# Side-chain recognition in a minibinder for bacteriohemerythrin

The target was bacteriohemerythrin from Fundidesulfovibrio.

Target sequence: MEKDAPDWTPGLAMGDPDIDEQHRMLFQMIRELDARMAGGEHRQAVLDALQGMLAYAATHFEDEEVLMEDAGWEGLARHEGLHAEFLWRAGGYESRVREDSATASREVLDYLLRWLVEHIHVEDRSFFQRA

Starting binder: EEREEFERLERKYRYLRELWERYGESGNERIARLLRELMAARFDKAEARELFAASADDPEERRRLAEEIIALFERIKELRRELRREVREDERRR

Predicted starting complex, target first:
Amino acid sequence: MEKDAPDWTPGLAMGDPDIDEQHRMLFQMIRELDARMAGGEHRQAVLDALQGMLAYAATHFEDEEVLMEDAGWEGLARHEGLHAEFLWRAGGYESRVREDSATASREVLDYLLRWLVEHIHVEDRSFFQRA
Amino acid sequence: EEREEFERLERKYRYLRELWERYGESGNERIARLLRELMAARFDKAEARELFAASADDPEERRRLAEEIIALFERIKELRRELRREVREDERRR
């Protein structure tokens, strides 16, 4: 970690108040994970926080996918694939944290931050700002 | 509160509500069954979310509920995909 964990900014707003609140909550959960690691929290506490975040993400992903389905958006299947890939990869990191928490914890945090920012900025935006 | 949550989900999921009105009690039995299974799974997931929020002091319960939420998400996704396929096939036959 070179800097403070990034936070949600208004530039990431999609215009749906429920989705935007959920995005803000995901950034908050990542900040809490970062703080636990910086505070020397043990492996199990990191794993618990990661699992809770993934459960929240799964709920958030369904909300997005239903909006896309309701709109008849042709990008829905690809977007569903991105969400499934995220959960699958995060599960792989969870396993690695369980085996070697020092290195894997930093790697999972970097992955979560990069994925979330890029996904919102590129992939979610392609639906919410379609015209 | 439970009624308000249900009504919010219904409004947010307009496509599914329209499918229920079209197929829920008549028409294609396979689609109707999928709709019922989907609604049940969504209700179970919403309940698990509420229990997860209420379980801050119980790490074992939180782990169990988080696993359940993720599993239900995957099941709901598969049901939605199957429902889309069956609706497309039904429309082709019309």

None of these binders was made or assayed, and every structure and binding effect described here is a prediction.

## The Phe61 site and the Asp70 edge

The first variant made two changes in the binder's helix 4, Ala66→His and Phe73→Lys. Ala66 had rested against target Gln51, and Phe73 against target Ala58, Phe61, Glu62, Glu65 and Leu87. Predicted binding worsened sharply, and the starting sequence remained the working design. The binder adopted a different pose, with His66 against target Trp88 and Lys73 against target Glu80. A charged, flexible lysine was probably a poor substitute for a ring on that partly nonpolar surface, although the histidine may have contributed.

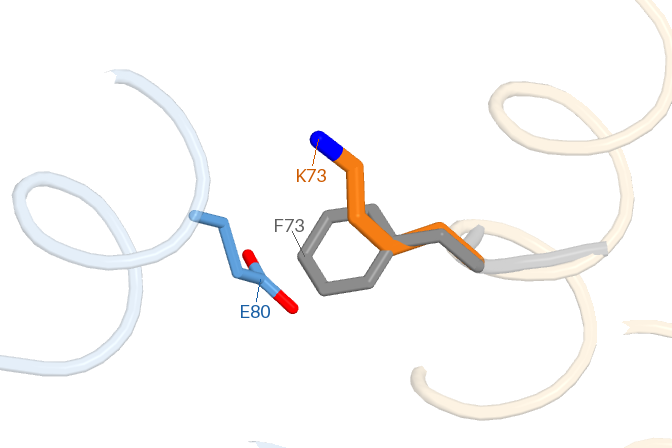
Phe73→Lys and target Glu80 in superimposed designs, with the old side chain gray, the new one orange and target residues blue. Here and below, any dashes link polar atoms that lie close in one sampled model; the text goes by what most predictions agree on, which may be fewer bonds.

Tyr13→Lys and Arg14→Leu altered binder residues that lay against target Val66 and Asp70, respectively. With these changes, the binder was predicted to hold the target far less tightly, and both were discarded. Lys13 still met the valine, but Leu14 only grazed the aspartate. The pair may have cost both an aromatic cover for a nonpolar side chain and a positive charge beside an acidic one.

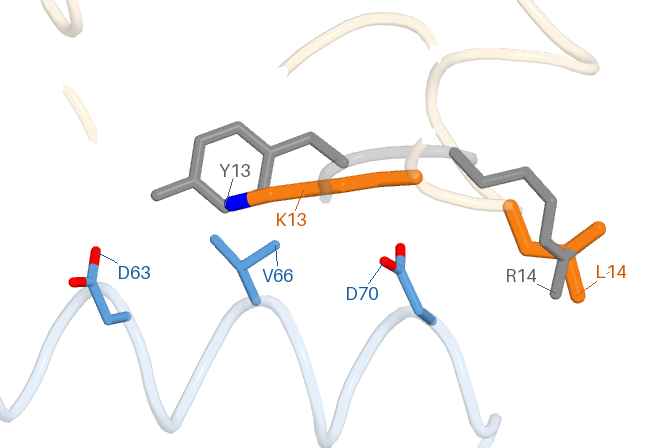
Tyr13→Lys and Arg14→Leu with target Asp63, Val66 and Asp70.

Glu4→Arg changed a helix 1 residue with no steady target contact, while Phe73→Tyr changed the ring lying between target Ala58, Phe61, Glu62, Glu65 and Leu87. The pair was expected to strengthen the complex, and this variant became the working design. Tyr73 kept the ring's contacts and added a hydrogen bond to target Glu65, which lost its salt bridge to binder Lys77. Since Arg4 also made no steady contact, the new hydroxyl was the likelier cause, though it was not tested alone.

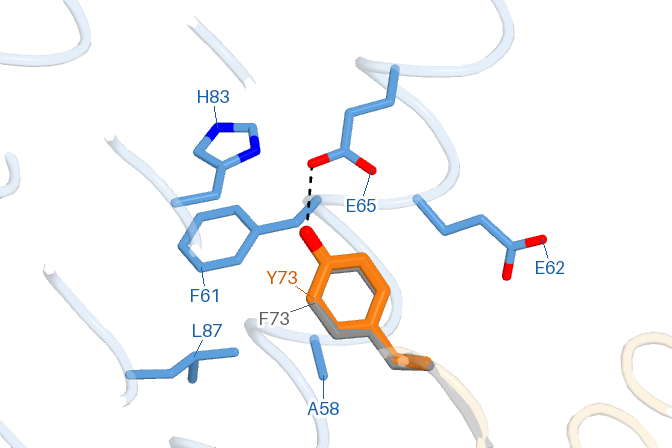
Phe73→Tyr with target Ala58, Phe61, Glu62, Glu65, His83 and Leu87.

## Helix 4, from the glutamate cluster to Gln51

The next variant combined Tyr13→Met, Arg80→Phe and Arg84→Lys. Binder Tyr13 had covered target Val66, and both arginines had formed salt bridges with target Glu69. Arg84 also paired with target Glu80 and touched target Leu76. Together the changes greatly reduced predicted binding and were not kept. The complex could not be modelled reliably, leaving no new contacts to interpret. Removing arginines from such an acidic surface was one plausible cause.

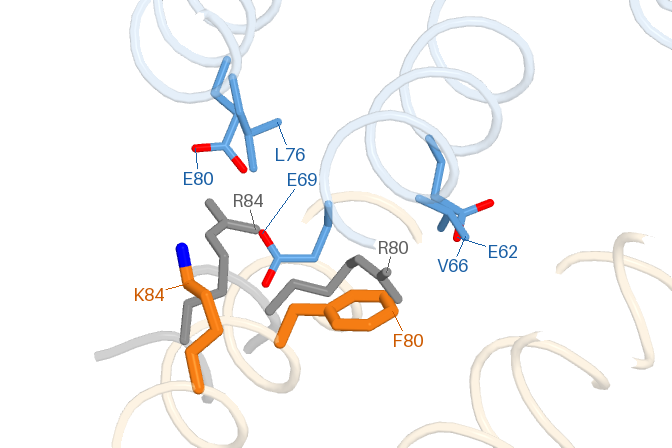
Arg84→Lys and Arg80→Phe with target Glu62, Val66, Glu69, Leu76 and Glu80.

Arg80→Phe was then paired with Glu67→Asp. In the working design, Arg80 bridged to target Glu69 and Glu67 hydrogen-bonded to target Gln51. The computed effect on binding was strongly negative, and the variant was set aside. Phe80 settled against target Val66, and Asp67 made no steady contact. Binder Arg63 also lost its salt bridge to target Asp48 and lay near the like-charged target Arg98. Aspartate was probably too short to reach the glutamine, and phenylalanine could not replace an ion pair.

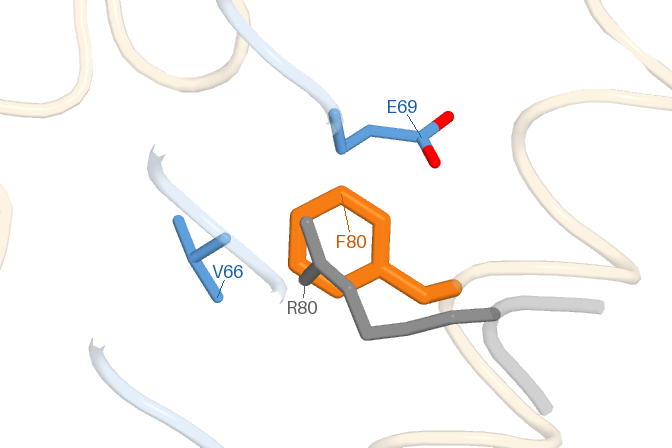
Arg80→Phe with target Val66 and Glu69.

Ala66→Met, Glu67→Asp and Tyr73→Met changed both binder residues that touched target Gln51, along with the ring that hydrogen-bonded to target Glu65. Bearing these substitutions, the binder was predicted to bind much less strongly, and none was retained. No dependable pose emerged. Methionine offered neither the flat face nor the hydroxyl of tyrosine, but the loss could not be assigned to one change.

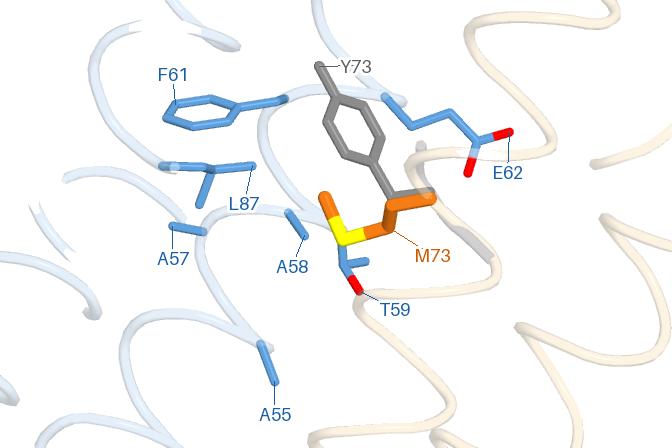
Tyr73→Met, overlaid on the earlier pose, with target residues including Ala58, Phe61, Glu62 and Leu87.

## The Leu54–Ala55 patch and the flanking contacts

Arg14→Gly, Ile70→Leu and Tyr73→Asn came together. Binder Arg14 had made a backbone hydrogen bond with target Asp70, Ile70 had rested on target Leu54 and Ala55, and Tyr73 had occupied the site beside target Phe61. Modelled binding worsened greatly, so the working design stood. The pose shifted: Leu70 moved to target Ala84, Asn73 hydrogen-bonded to the backbone of target Glu80, and Gly14 scarcely reached Asp70. As with the lysine variant, the displacement suggested that a ring at position 73 helped hold the binder in register.

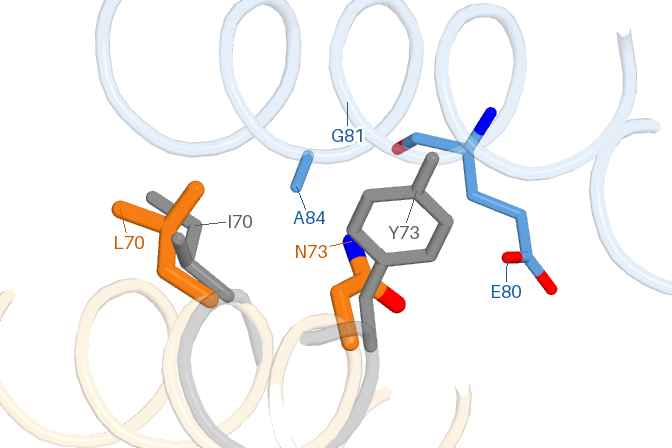
Tyr73→Asn and Ile70→Leu in superimposed designs, with target Glu80, Gly81 and Ala84.

Leu16→Ala, Ala66→Met and Ile70→Ser replaced binder residues that had, respectively, brushed target Asp70, touched target Gln51, and covered target Leu54 and Ala55. The modelled binder held the target far less tightly, and the changes were dropped. Met66 reached both Gln51 and Leu54, whereas Ala16 and Ser70 made no steady contact. A small polar serine probably left the nonpolar patch poorly covered, and the methionine did not appear to compensate.

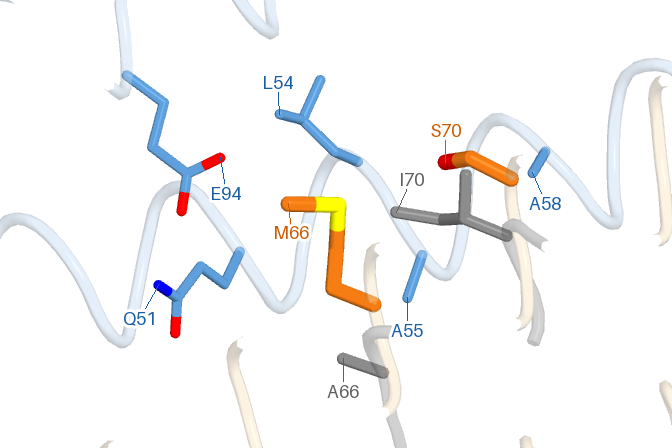
Ala66→Met and Ile70→Ser with target Gln51, Leu54, Ala55, Ala58 and Glu94.

Phe52→Leu changed a helix 3 residue that only skimmed target Gly52. Its companion, Arg84→Tyr, changed the helix 4 residue that touched target Leu76 and bridged to target Glu69 and Glu80. These changes were expected to weaken the complex severely and were not adopted. Leu52 had no steady contact. Tyr84 touched and hydrogen-bonded to Glu69 but gave up the arginine's other partners. A neutral hydrogen bond was probably a poor exchange for those salt bridges, though losing the ring at position 52 may also have mattered.

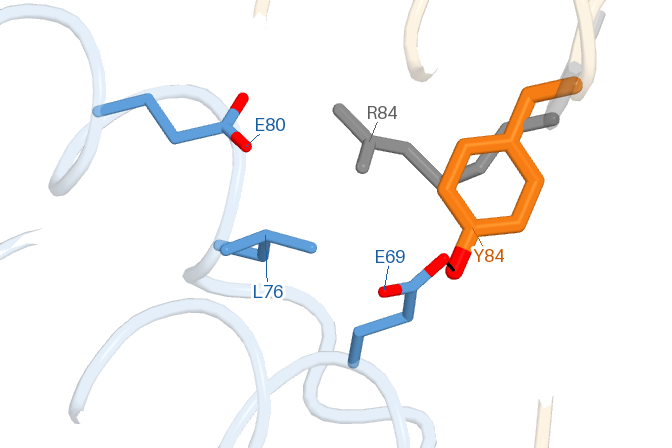
Arg84→Tyr with target Glu69, Leu76 and Glu80.

## Around Thr59 and Glu80

Arg14→Lys and Arg49→Leu replaced the binder residue whose backbone bonded with target Asp70 and the one lying against target Thr59. Compared with the working design, the computed outcome was negative for binding, and the variant was discarded. Lys14 made only glancing contact with Asp70, and Leu49 met target Ala58 and Leu87 in a shifted pose. Binder Arg42 and Lys45 lost their salt bridges to target Glu62, although binder Lys12 gained one. The leucine may have favored a more nonpolar surface at the expense of the established pairings.

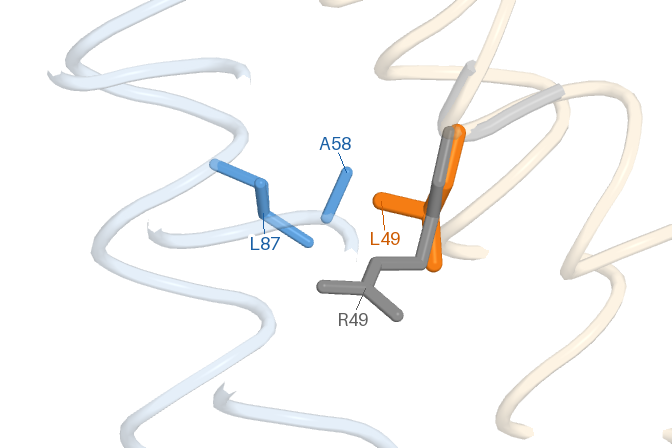
Arg49→Leu in superimposed designs, with target Ala58 and Leu87.

Glu2→Asn, Arg49→Glu and Lys77→Val followed. Binder Glu2 had no steady contact, Arg49 lay against target Thr59, and Lys77 touched target Glu80 without forming a salt bridge. Bearing all three substitutions, the binder was predicted to bind more strongly, and it became the working design. Glu49 added a hydrogen bond to Thr59, Val77 kept the contact with Glu80, and Asn2 stayed clear of the target. Binder Arg81 also gained contact with target Ala77. The carboxylate plausibly suited the threonine hydroxyl, and the unpaired lysine may have been dispensable, but neither change was isolated.

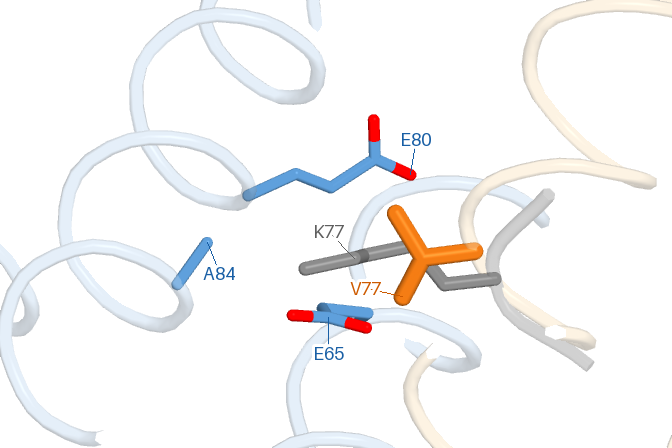
Lys77→Val with target Glu65, Glu80 and Ala84.

Glu49→Ala and Arg80→Glu came next. Glu49 had hydrogen-bonded to target Thr59, and binder Arg80 by then formed salt bridges with target Glu62, Glu65, Glu69 and Glu80. Predicted binding worsened, and neither change was kept. Ala49 made no steady contact, while the binder's new glutamate sat close to target Glu65, Glu69 and Glu80. Repulsion in place of attraction was the likely problem, perhaps compounded by the lost hydrogen bond.

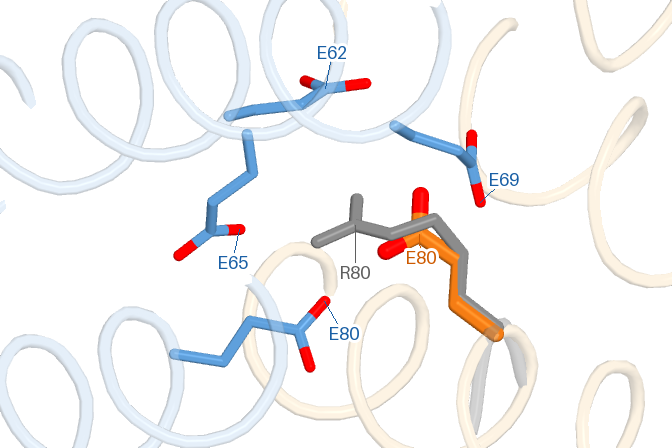
Arg80→Glu with target Glu62, Glu65, Glu69 and Glu80.

## Helix 1 and the contacts with Glu62 and Asp48

Glu5→Thr, Phe52→Tyr and Ile76→His changed a binder residue with no steady contact, one that skimmed target Gly52, and one resting on target Glu62. With these changes, the modelled binder held the target about as tightly, and the working design stayed in place. Thr5 remained out of contact, and Tyr52 and His76 kept their predecessors' partners. Binder Tyr13 gained a hydrogen bond to target Glu69 as binder Arg80 lost its salt bridge there. Such exchanges may have roughly cancelled.

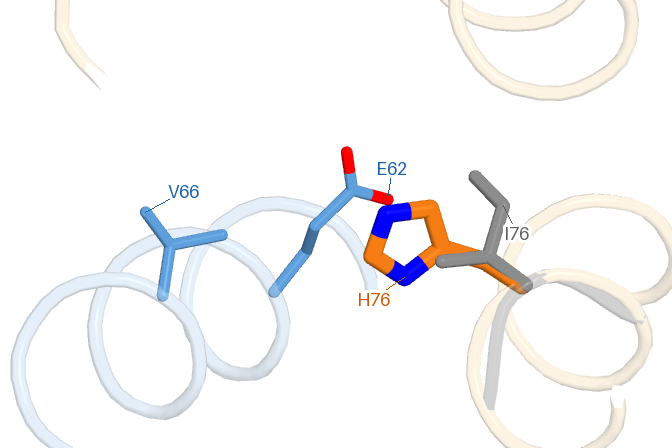
Ile76→His with target Glu62 and Val66.

Glu5→Thr was also tried with Arg8→Tyr and Leu38→Tyr, at binder positions in helices 1 and 3 that all lacked steady target contact. The set was expected to leave the strength of the complex essentially unchanged and was not carried forward. None of the new side chains engaged the target either, which probably explained the tolerance.

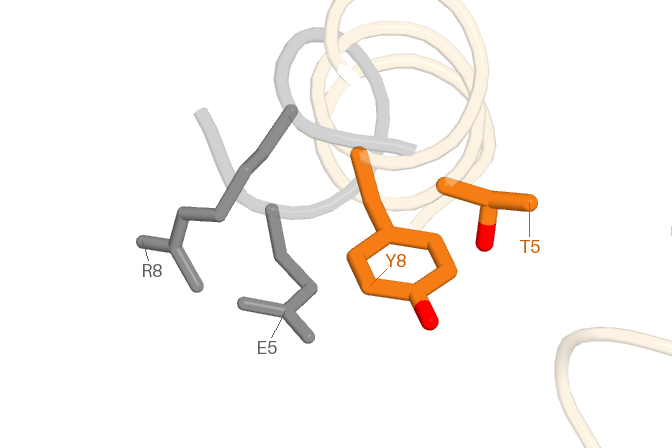
Arg8→Tyr and Glu5→Thr, with no target residue near enough to be drawn.

Tyr15→Lys, Arg63→Thr and Ile69→Asn altered separate parts of the binder. Tyr15 had touched target Glu69 and made a backbone hydrogen bond with target Asp70, Arg63 had bridged to target Asp48, and Ile69 had covered target Ala55. The combination reduced predicted binding and was dropped. Lys15 kept only the Glu69 contact, Thr63 offered Asp48 a neutral hydrogen bond, and Asn69 hardly reached Ala55. Each site seemed to have exchanged its interactions for poorer ones, so the cost may have been shared.

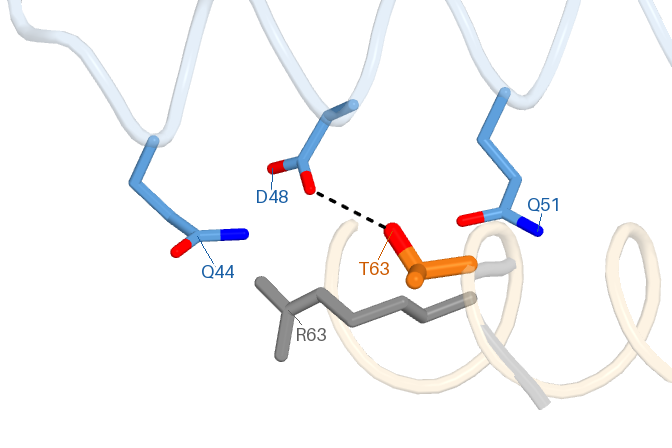
Arg63→Thr with target Gln44, Asp48 and Gln51.

Glu1→Met, at a binder terminus with no steady contact, accompanied Ile76→His, at the residue resting on target Glu62. The computed outcome for binding was about flat, and the working design was retained. Met1 stayed off the target, and His76 again lay against Glu62. Together with the earlier His76 variant, this suggested that the site accepted a polar ring about as readily as a branched hydrocarbon.

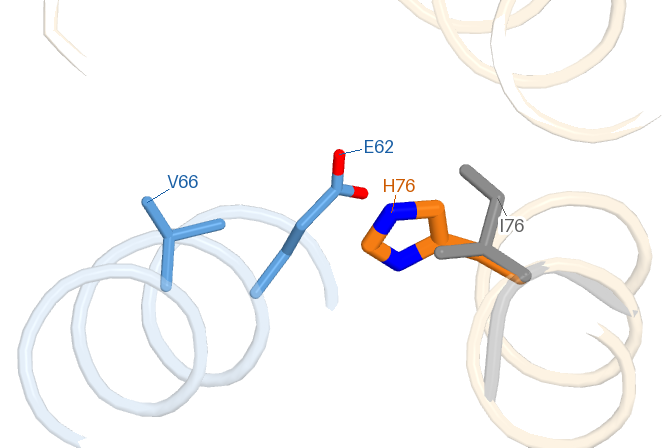
Ile76→His beside target Glu62 and Val66.

## The interface as a whole

The best design carried Glu2→Asn, Glu4→Arg, Arg49→Glu, Phe73→Tyr and Lys77→Val. It had a confidently modelled interface and was predicted to bind far better than the starting binder.

Final binder: ENRREFERLERKYRYLRELWERYGESGNERIARLLRELMAARFDKAEAEELFAASADDPEERRRLAEEIIALYERIVELRRELRREVREDERRR

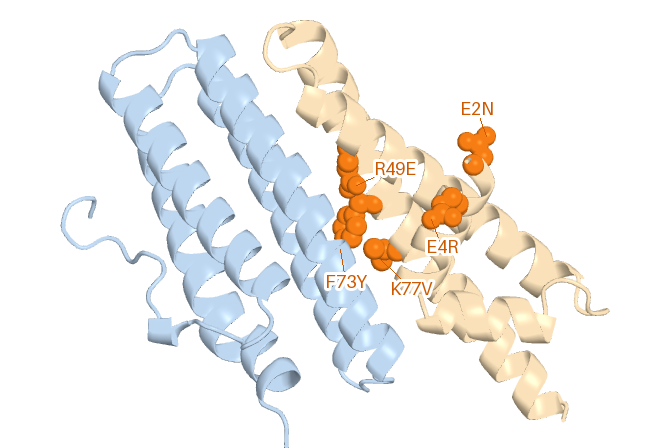
The final complex, with the target pale blue, the binder pale orange and side chains that differ from the start shown as orange spheres.

Because changes always came in groups, the preferences of single positions were inferences. The predictions favored an aromatic residue at binder position 73, particularly tyrosine, which could lie against target Phe61 and Leu87 while hydrogen-bonding to target Glu65. They also favored isoleucines at binder positions 69 and 70 over the target's Leu54–Ala55 patch, with a small alanine at 66.

Around this core, the favored designs placed arginines at binder positions 80 and 84 facing the target's glutamate cluster, and at 63 facing target Asp48. Glutamates at binder positions 49 and 67 supplied hydrogen bonds to target Thr59 and Gln51. Binder Tyr13, Arg14 and Tyr15 were best preserved along the target's Val66–Asp70 edge. Binder position 77 accommodated valine, 76 histidine and 52 tyrosine, and the noncontacting positions tried in helix 1 were permissive.

The predictions argued against a nonaromatic residue at binder position 73, a neutral or acidic one at 80, small polar residues over the nonpolar patch, and trading established salt bridges for neutral hydrogen bonds.